The target is an endonuclease from a prokaryotic dsDNA virus: MGKKSRDKGATFERWLVNEMKDNLGENLLEQPSRNLSQYQQKGQSDIIIPGFAFEAKAYAKGYTHKKDWWVQACEQAGDLEPVLVYKYDYQEPRAVISLSLVSSEYQGTGMTCAISLPTLWYIVREKLAERG

The starting design is a 92-residue minibinder: MEEKLTKEEIEEYKEEVKRTALKELKSFAKEENIDVSEETLKKIADEVVDELFEKHMSDKLTKKEQLLVIDLPEAIVKVPEFLRWVLKKYLQ

A model of the two together, with the target as the first chain:
């Protein structure tokens, strides 16, 4: 039971990284240096691009994301913008983002929404262009 | 130019999102026992969706990008926390 869930999560993470390469470009993905100090910082996201940290969740059954998943994504993102990507079997993957990414008027509200991945990539590209 | 949505097509999508927003607001208000008329909810839905489209829709976008921008207001108007925030904003 636990092995299948961990394998499903790892497979989804690799899939997500490939999607990010296809949609955002390979040169945007950052990997922390693989040393002991970074492994000791367990709980930080391993899927990072400039400005964003991604958390991926894959499970067999469900419909909506859990609030604990968003809390975890926020904690692991630190100062980066958190993005939670989740997938249930036989459903399209979805992403949870803060509404502050949509408009500054939502800053400080803590509101989030679940969107499709194509919409997520559009938003991320726009935000990355603003940084460049 | 054949690869962009016309203004008429954008208005059709916007009206569809407004109908969705009104449905969601009515359901939310009923579930939360919020005393508000359907006329007021319609005004709120129209104004909120108009603002979301005005902020994000542009004829400088490709058709694919325009369709993605329509999906964003559609997703937002279904969020219960957003519906509560909107009602607080417009009923104060």
């Amino acid at each position: 039971m636990g092995k299948k869930s961990r394998d499903k999560g790892a497979t989804f993470e690799r899939w997500l990284v490939n999607e990010m390469k296809d949609n955002l470009g390979e040169n945007l993905l950052e990997q922390p240096s693989r040393n002991l100090s970074q492994y000791q910082q367990k709980g930080q996201s391993d899927i990072i691009i400039p400005g964003f940290a991604f958390e991926a969740k894959a499970y067999a059954k469900g419909y909506t994301h859990k609030k604990d998943w968003w809390v975890q994504a926020c904690e692991q993102a630190g100062d980066l913008e958190p993005v939670l990507v989740y997938k249930y079997d036989y459903q399209e993957p979805r992403a949870v983002i803060s509404l502050s990414l949509v408009s500054s008027e939502y800053q400080g509200t803590g509101m989030t929404c679940a969107i499709s991945l194509p919409t997520l990539w559009y938003i991320v590209r726009e935000k990355l262009a603003e940084r460049g | 130019m054949e690869e962009k949505l016309t203004k008429e097509e954008i208005e059709e999508y916007k009206e569809e999102v407004k109908r969705t927003a009104l449905k969601e607001l009515k359901s939310f208000a009923k579930e939360e026992n919020i005393d508000v008329s359907e006329e007021t909810l319609k005004k709120i839905a129209d104004e909120v969706v108009d603002e979301l489209f005005e902020k994000h829709m542009s004829d400088k976008l490709t058709k694919k990008e325009q369709l993605l921008v329509i999906d964003l207001p559609e997703a937002i108007v279904k969020v219960p926390e957003f519906l509560r925030w909107v009602l607080k904003k417009y009923l104060q």

The site on the target combines helical residues, including Leu99, Val102, Glu105, Tyr106, Tyr122 and Ile123, with a strand running from Thr112 to Ile115 and the loop residues Ser103, Thr109 and Met111. All structures and outcomes here come from computation, not experiment. Each trial mutates the binder and is compared with the reference, the best design so far.

## Trial 1: Pro73

After p.Pro73Thr, does predicted binding go down?

Result: No, it rises sharply, and this design becomes the reference. Neither residue keeps a steady target contact from this spot in helix 3, but the binder's Leu52 gains packing against the target's Tyr106. Proline disrupts helical hydrogen bonding, so its removal may let the helix settle better.

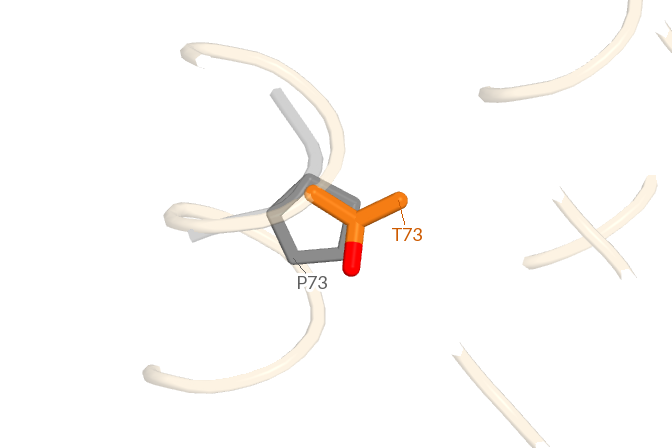
Close-up of p.Pro73Thr, with the old side chain gray and the new one orange; target residues, blue in close-ups, are too distant to appear here. Dashes in these pictures mark polar contacts in a single prediction; the text follows the consensus of the predictions, so the two can differ.

## Trial 2: Ala75

If we make p.Ala75Glu, do we lose predicted affinity?

Result: Yes, it falls, and the reference stays. Alanine in helix 3 grazes the target's Cys113 and Ala114, whereas glutamate forms a salt bridge with the target's Arg94. That pairing may not repay the cost of placing a larger, charged group beside the strand.

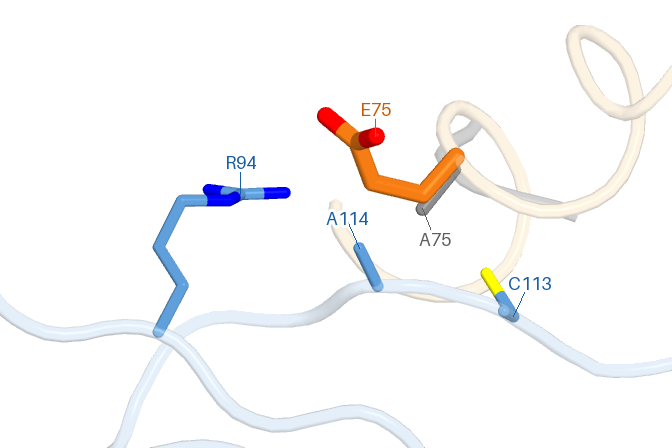
p.Ala75Glu with the target's Arg94, Cys113 and Ala114.

## Trial 3: Lys55

What is the predicted effect of p.Lys55Pro on binding?

Result: Neutral, so it is not kept. Lysine in helix 2 hydrogen-bonds to the target's Ser103 and forms a salt bridge with Glu105; proline does neither. The binder's His56 and Trp85 also lose packing on the target's Val102 and Thr109, respectively. The lysine's polar contacts appear dispensable.

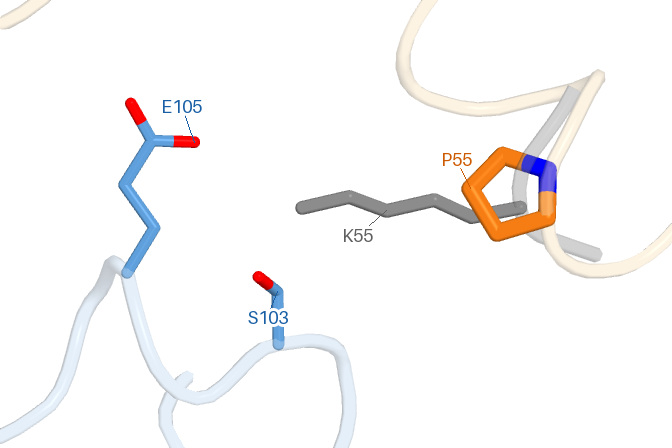
p.Lys55Pro with the target's Ser103 and Glu105.

## Trial 4: Leu72

Does p.Leu72Val weaken predicted binding?

Result: Yes, severely, and it is discarded. Leucine in helix 3 nestles against the target's Val102, Thr119 and Ile123, but with valine the complex cannot be modelled reliably. Although also hydrophobic, valine is shorter and less suited to helices, so it probably fills this patch poorly.

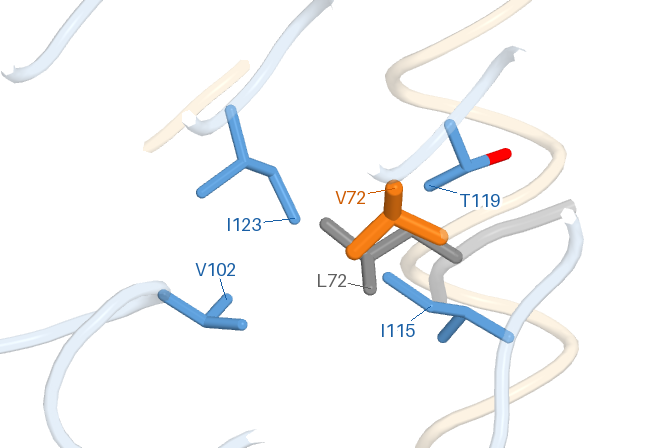
p.Leu72Val with the target's Val102, Ile115, Thr119 and Ile123.

## Trial 5: Lys55

Does p.Lys55Tyr cost us predicted affinity?

Result: Yes, a great deal, so lysine stays. Tyrosine rests against the target's Ser103 in place of the hydrogen bond and salt bridge, and the binder's Leu52 loses its contact with the target's Tyr106. Proline gives up the same polar bonds harmlessly, so the ring's bulk is the likelier problem.

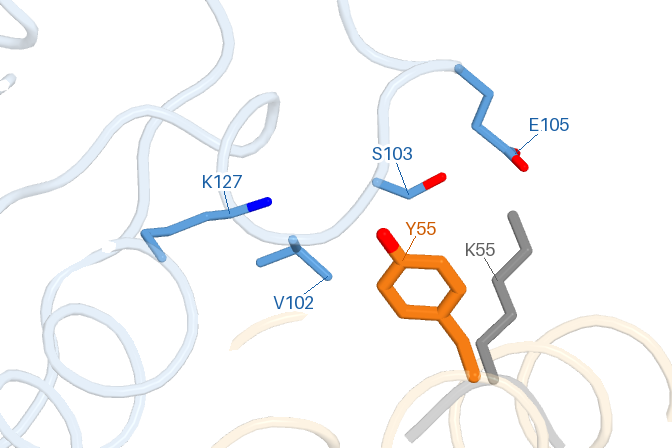
p.Lys55Tyr with the target's Val102, Ser103, Glu105 and Lys127.

## Trial 6: Glu65

How would one word describe the predicted effect of p.Glu65Asp?

Result: Positive, and this becomes the reference. Both acids lie against the target's Tyr122 from helix 3, but aspartate adds a salt bridge with the target's Arg125. The shorter side chain seems to position the same charge more usefully.

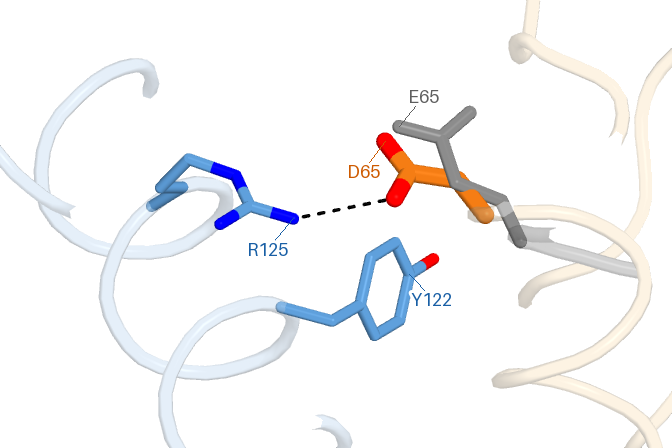
p.Glu65Asp with the target's Tyr122 and Arg125.

## Trial 7: Val79

After p.Val79Tyr, is modelled binding weaker?

Result: Yes, it goes down, and valine is retained. From a loop, valine contacts the target's Cys113. Tyrosine spreads across Thr112, Cys113 and Ala114, and the binder's Glu81 gains a hydrogen bond to the target's Thr112 backbone. These added contacts do not explain the decline.

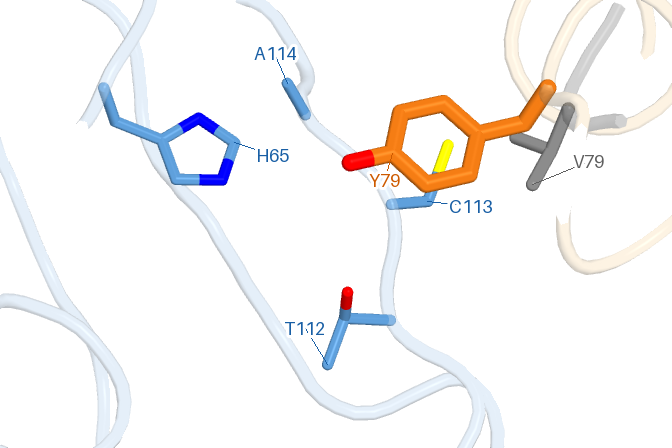
p.Val79Tyr with the target's His65, Thr112, Cys113 and Ala114.

## Trial 8: Leu72

If we make p.Leu72Asp, does expected affinity fall?

Result: Yes, steeply, and the reference stands. Leucine's fit against the target's Val102, Thr119 and Ile123 gives way to an uncertain binding arrangement. As with valine, reach is lost, and aspartate would also bring a charge into largely nonpolar surroundings.

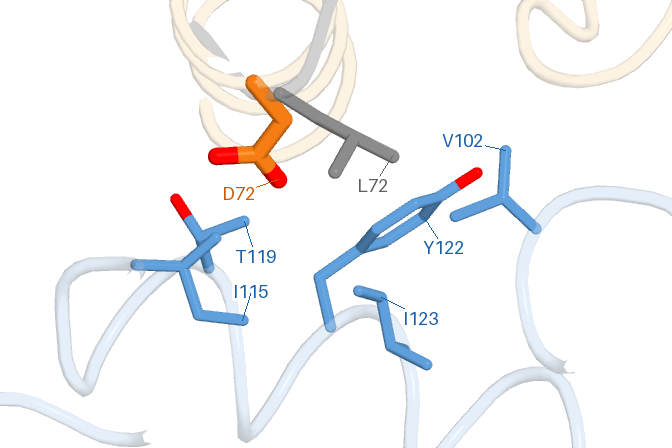
p.Leu72Asp, overlaid on the reference's pose, with the target's Val102, Ile115, Thr119, Tyr122 and Ile123.

## Trial 9: Asp50

How does p.Asp50Asn affect predicted binding?

Result: Neutral, and it is not adopted. Neither side chain has a lasting target contact from this helix 2 position, which is probably why removing the charge matters little.

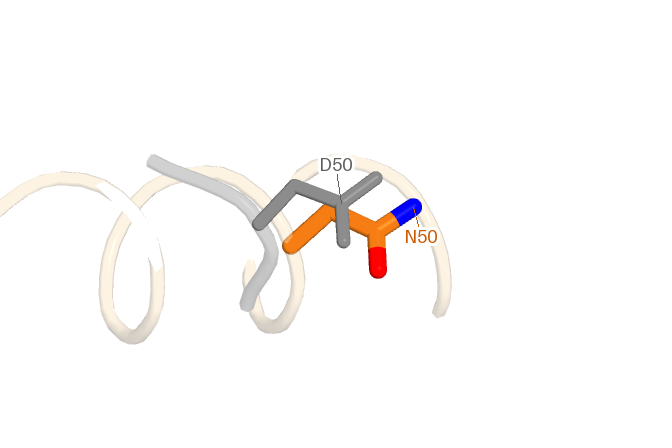
p.Asp50Asn, with no target residue near enough to draw.

## Trial 10: Leu61

Does predicted binding drop after p.Leu61Ile?

Result: No, it stays level, and leucine remains. This loop residue brushes the target's Tyr122 and Glu126, while isoleucine brushes only Tyr122. Such light contact seems insensitive to where the side chain branches.

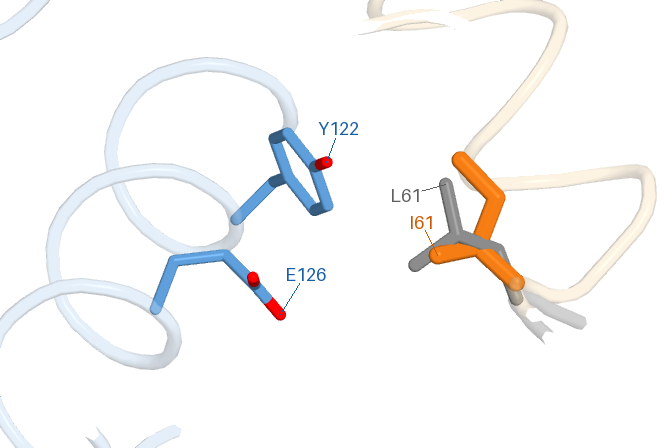
p.Leu61Ile with the target's Tyr122 and Glu126.

## Trial 11: Trp85

Do we lose predicted affinity with p.Trp85Tyr?

Result: No, it is maintained, and the reference is unchanged. Tryptophan in helix 4 covers the target's Glu105, Tyr106, Thr109 and Met111. Tyrosine hydrogen-bonds to Glu105 and still covers the other three, suggesting that either ring serves.

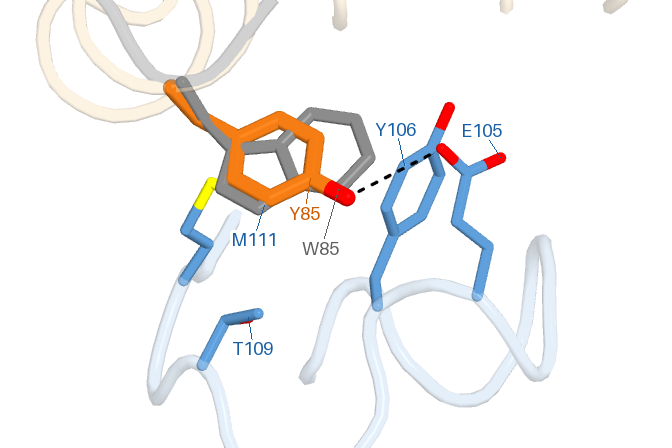
p.Trp85Tyr with the target's Glu105, Tyr106, Thr109 and Met111.

## Trial 12: Leu68

What is the computed effect of p.Leu68Ala on binding?

Result: Positive, giving a new reference. Leucine in helix 3 sits against the target's Pro118 and Tyr122, and alanine against Thr119 and Tyr122. That same target tyrosine gains a hydrogen bond from the binder's His56 and packing from its Leu61. The smaller side chain may let the binder close in around the ring.

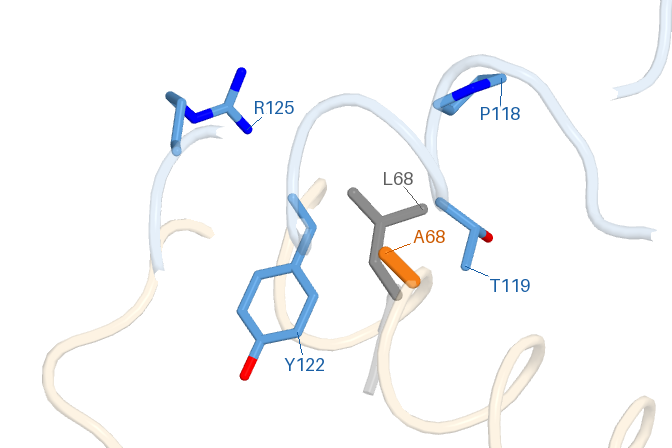
p.Leu68Ala with the target's Pro118, Thr119, Tyr122 and Arg125.

## Trial 13: Lys64

After p.Lys64Glu, does modelled binding go down?

Result: No, it holds level, and the mutation is set aside. Lysine in helix 3 only skims the target's Asn23, and glutamate has no stable contact. Elsewhere, the binder's Trp85 picks up packing on the target's Glu105. Position 64 seems too peripheral for its charge to matter.

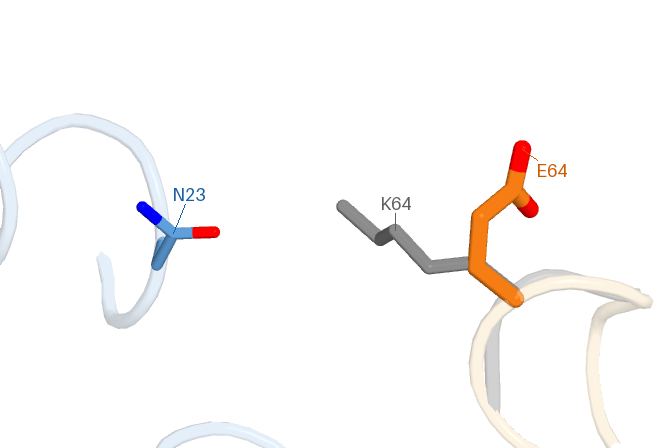
p.Lys64Glu with the target's Asn23.

## Trial 14: Lys89

If we make p.Lys89Arg, is predicted affinity lost?

Result: No, it is preserved, and lysine stays. Both residues form a salt bridge from helix 4 to the target's Glu105, so the two positive groups look interchangeable.

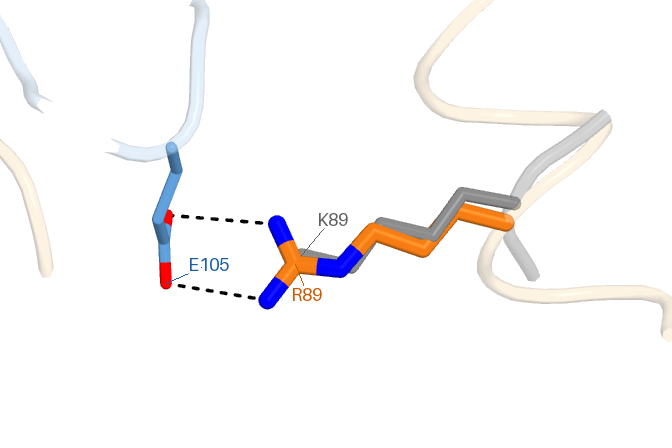
p.Lys89Arg with the target's Glu105.

## Trial 15: Ala75

What does p.Ala75Ser do to predicted binding?

Result: Neutral, so alanine is kept. Both residues lightly touch the target's Cys113, Ala114 and Ile115. Taken with the glutamate trial, this suggests that a small polar group fits where a longer, charged one is unfavorable.

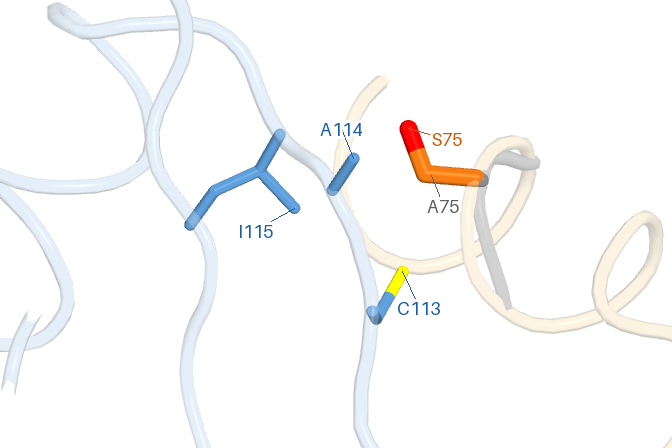
p.Ala75Ser with the target's Cys113, Ala114 and Ile115.

## Trial 16: Asp65

Is predicted binding lower after p.Asp65Gly?

Result: Yes, it declines, and aspartate stays. Glycine gives up the salt bridge to the target's Arg125 and only grazes Tyr122, which also loses a hydrogen bond from the binder's His56 and packing from its Val69. The binder's Lys55 trades packing for a hydrogen bond at the target's Ser103, and its Trp85 gains contact with the target's Glu105. Neither apparently compensates, and glycine may also loosen helix 3.

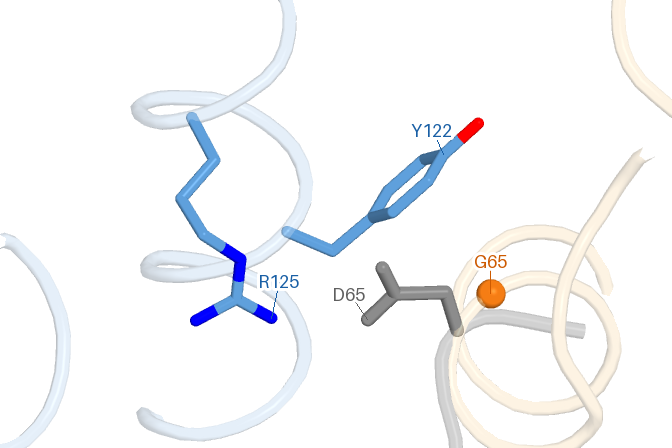
p.Asp65Gly with the target's Tyr122 and Arg125.

## Trial 17: Lys55

Does p.Lys55Met reduce expected affinity?

Result: No, it is about the same, and the reference stays. In this reference, lysine simply leans on the target's Ser103. Methionine does likewise, while the binder's Trp85 gains packing on the target's Glu105. Again the positive charge appears unnecessary.

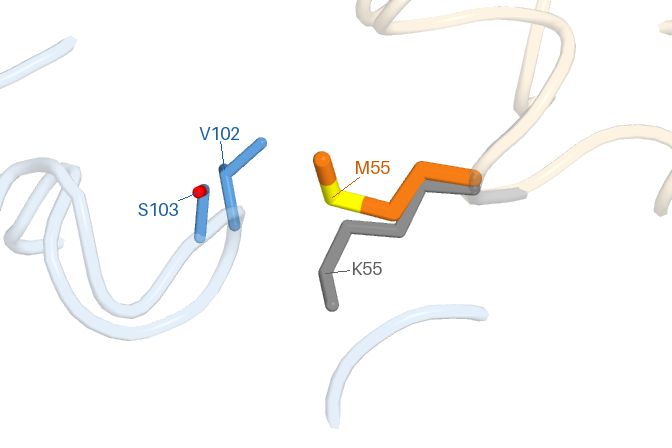
p.Lys55Met with the target's Val102 and Ser103.

## Trial 18: Leu72

What is the predicted effect of p.Leu72Lys, in brief?

Result: Strongly negative, so leucine is retained. Where leucine meets the target's Val102, Thr119 and Ile123, lysine yields no dependable model of the complex. Valine and both charges fare badly, suggesting that this patch needs leucine's shape as well as its nonpolar character.

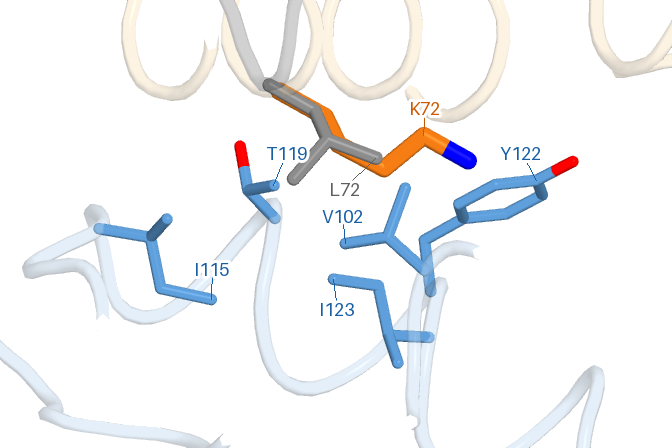
p.Leu72Lys with the target's Val102, Ile115, Thr119, Tyr122 and Ile123.

## The final design

The best design carries p.Glu65Asp/p.Leu68Ala/p.Pro73Thr and is predicted to bind far better than the start, with a confidently modelled interface: MEEKLTKEEIEEYKEEVKRTALKELKSFAKEENIDVSEETLKKIADEVVDELFEKHMSDKLTKKDQLAVIDLTEAIVKVPEFLRWVLKKYLQ

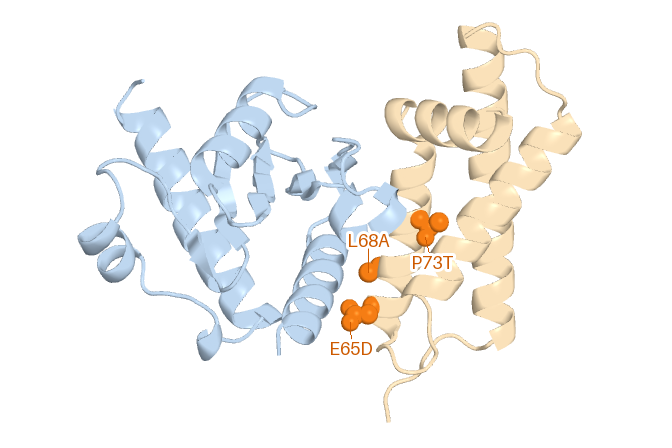
The whole final complex, with the target pale blue, the binder pale orange and side chains that differ from the start as orange spheres.

## What the target wants

The predictions favor a hydrophobic center, with the binder's Leu72 against the target's Val102, Thr119 and Ile123. The binder's Ile76 and Phe82, neither of them varied, extend this surface toward the target's Leu99, Tyr106 and Met111. Tryptophan or tyrosine suits binder position 85, and lysine or arginine at 89 pairs with the target's Glu105.

Around the target's Tyr122, the models prefer a small alanine at binder position 68 and aspartate at 65, which pairs with the target's Arg125. They also strongly prefer threonine to proline at binder position 73, although it makes no steady contact.

On the binder, the predictions argue against shortening or charging Leu72, and against tyrosine at 55 or 79, glutamate at 75 and glycine at 65. Positions 50, 61 and 64 tolerate the changes tried. Extra contacts alone do not guarantee better predicted binding, and side chains sized to the available space appear to matter more.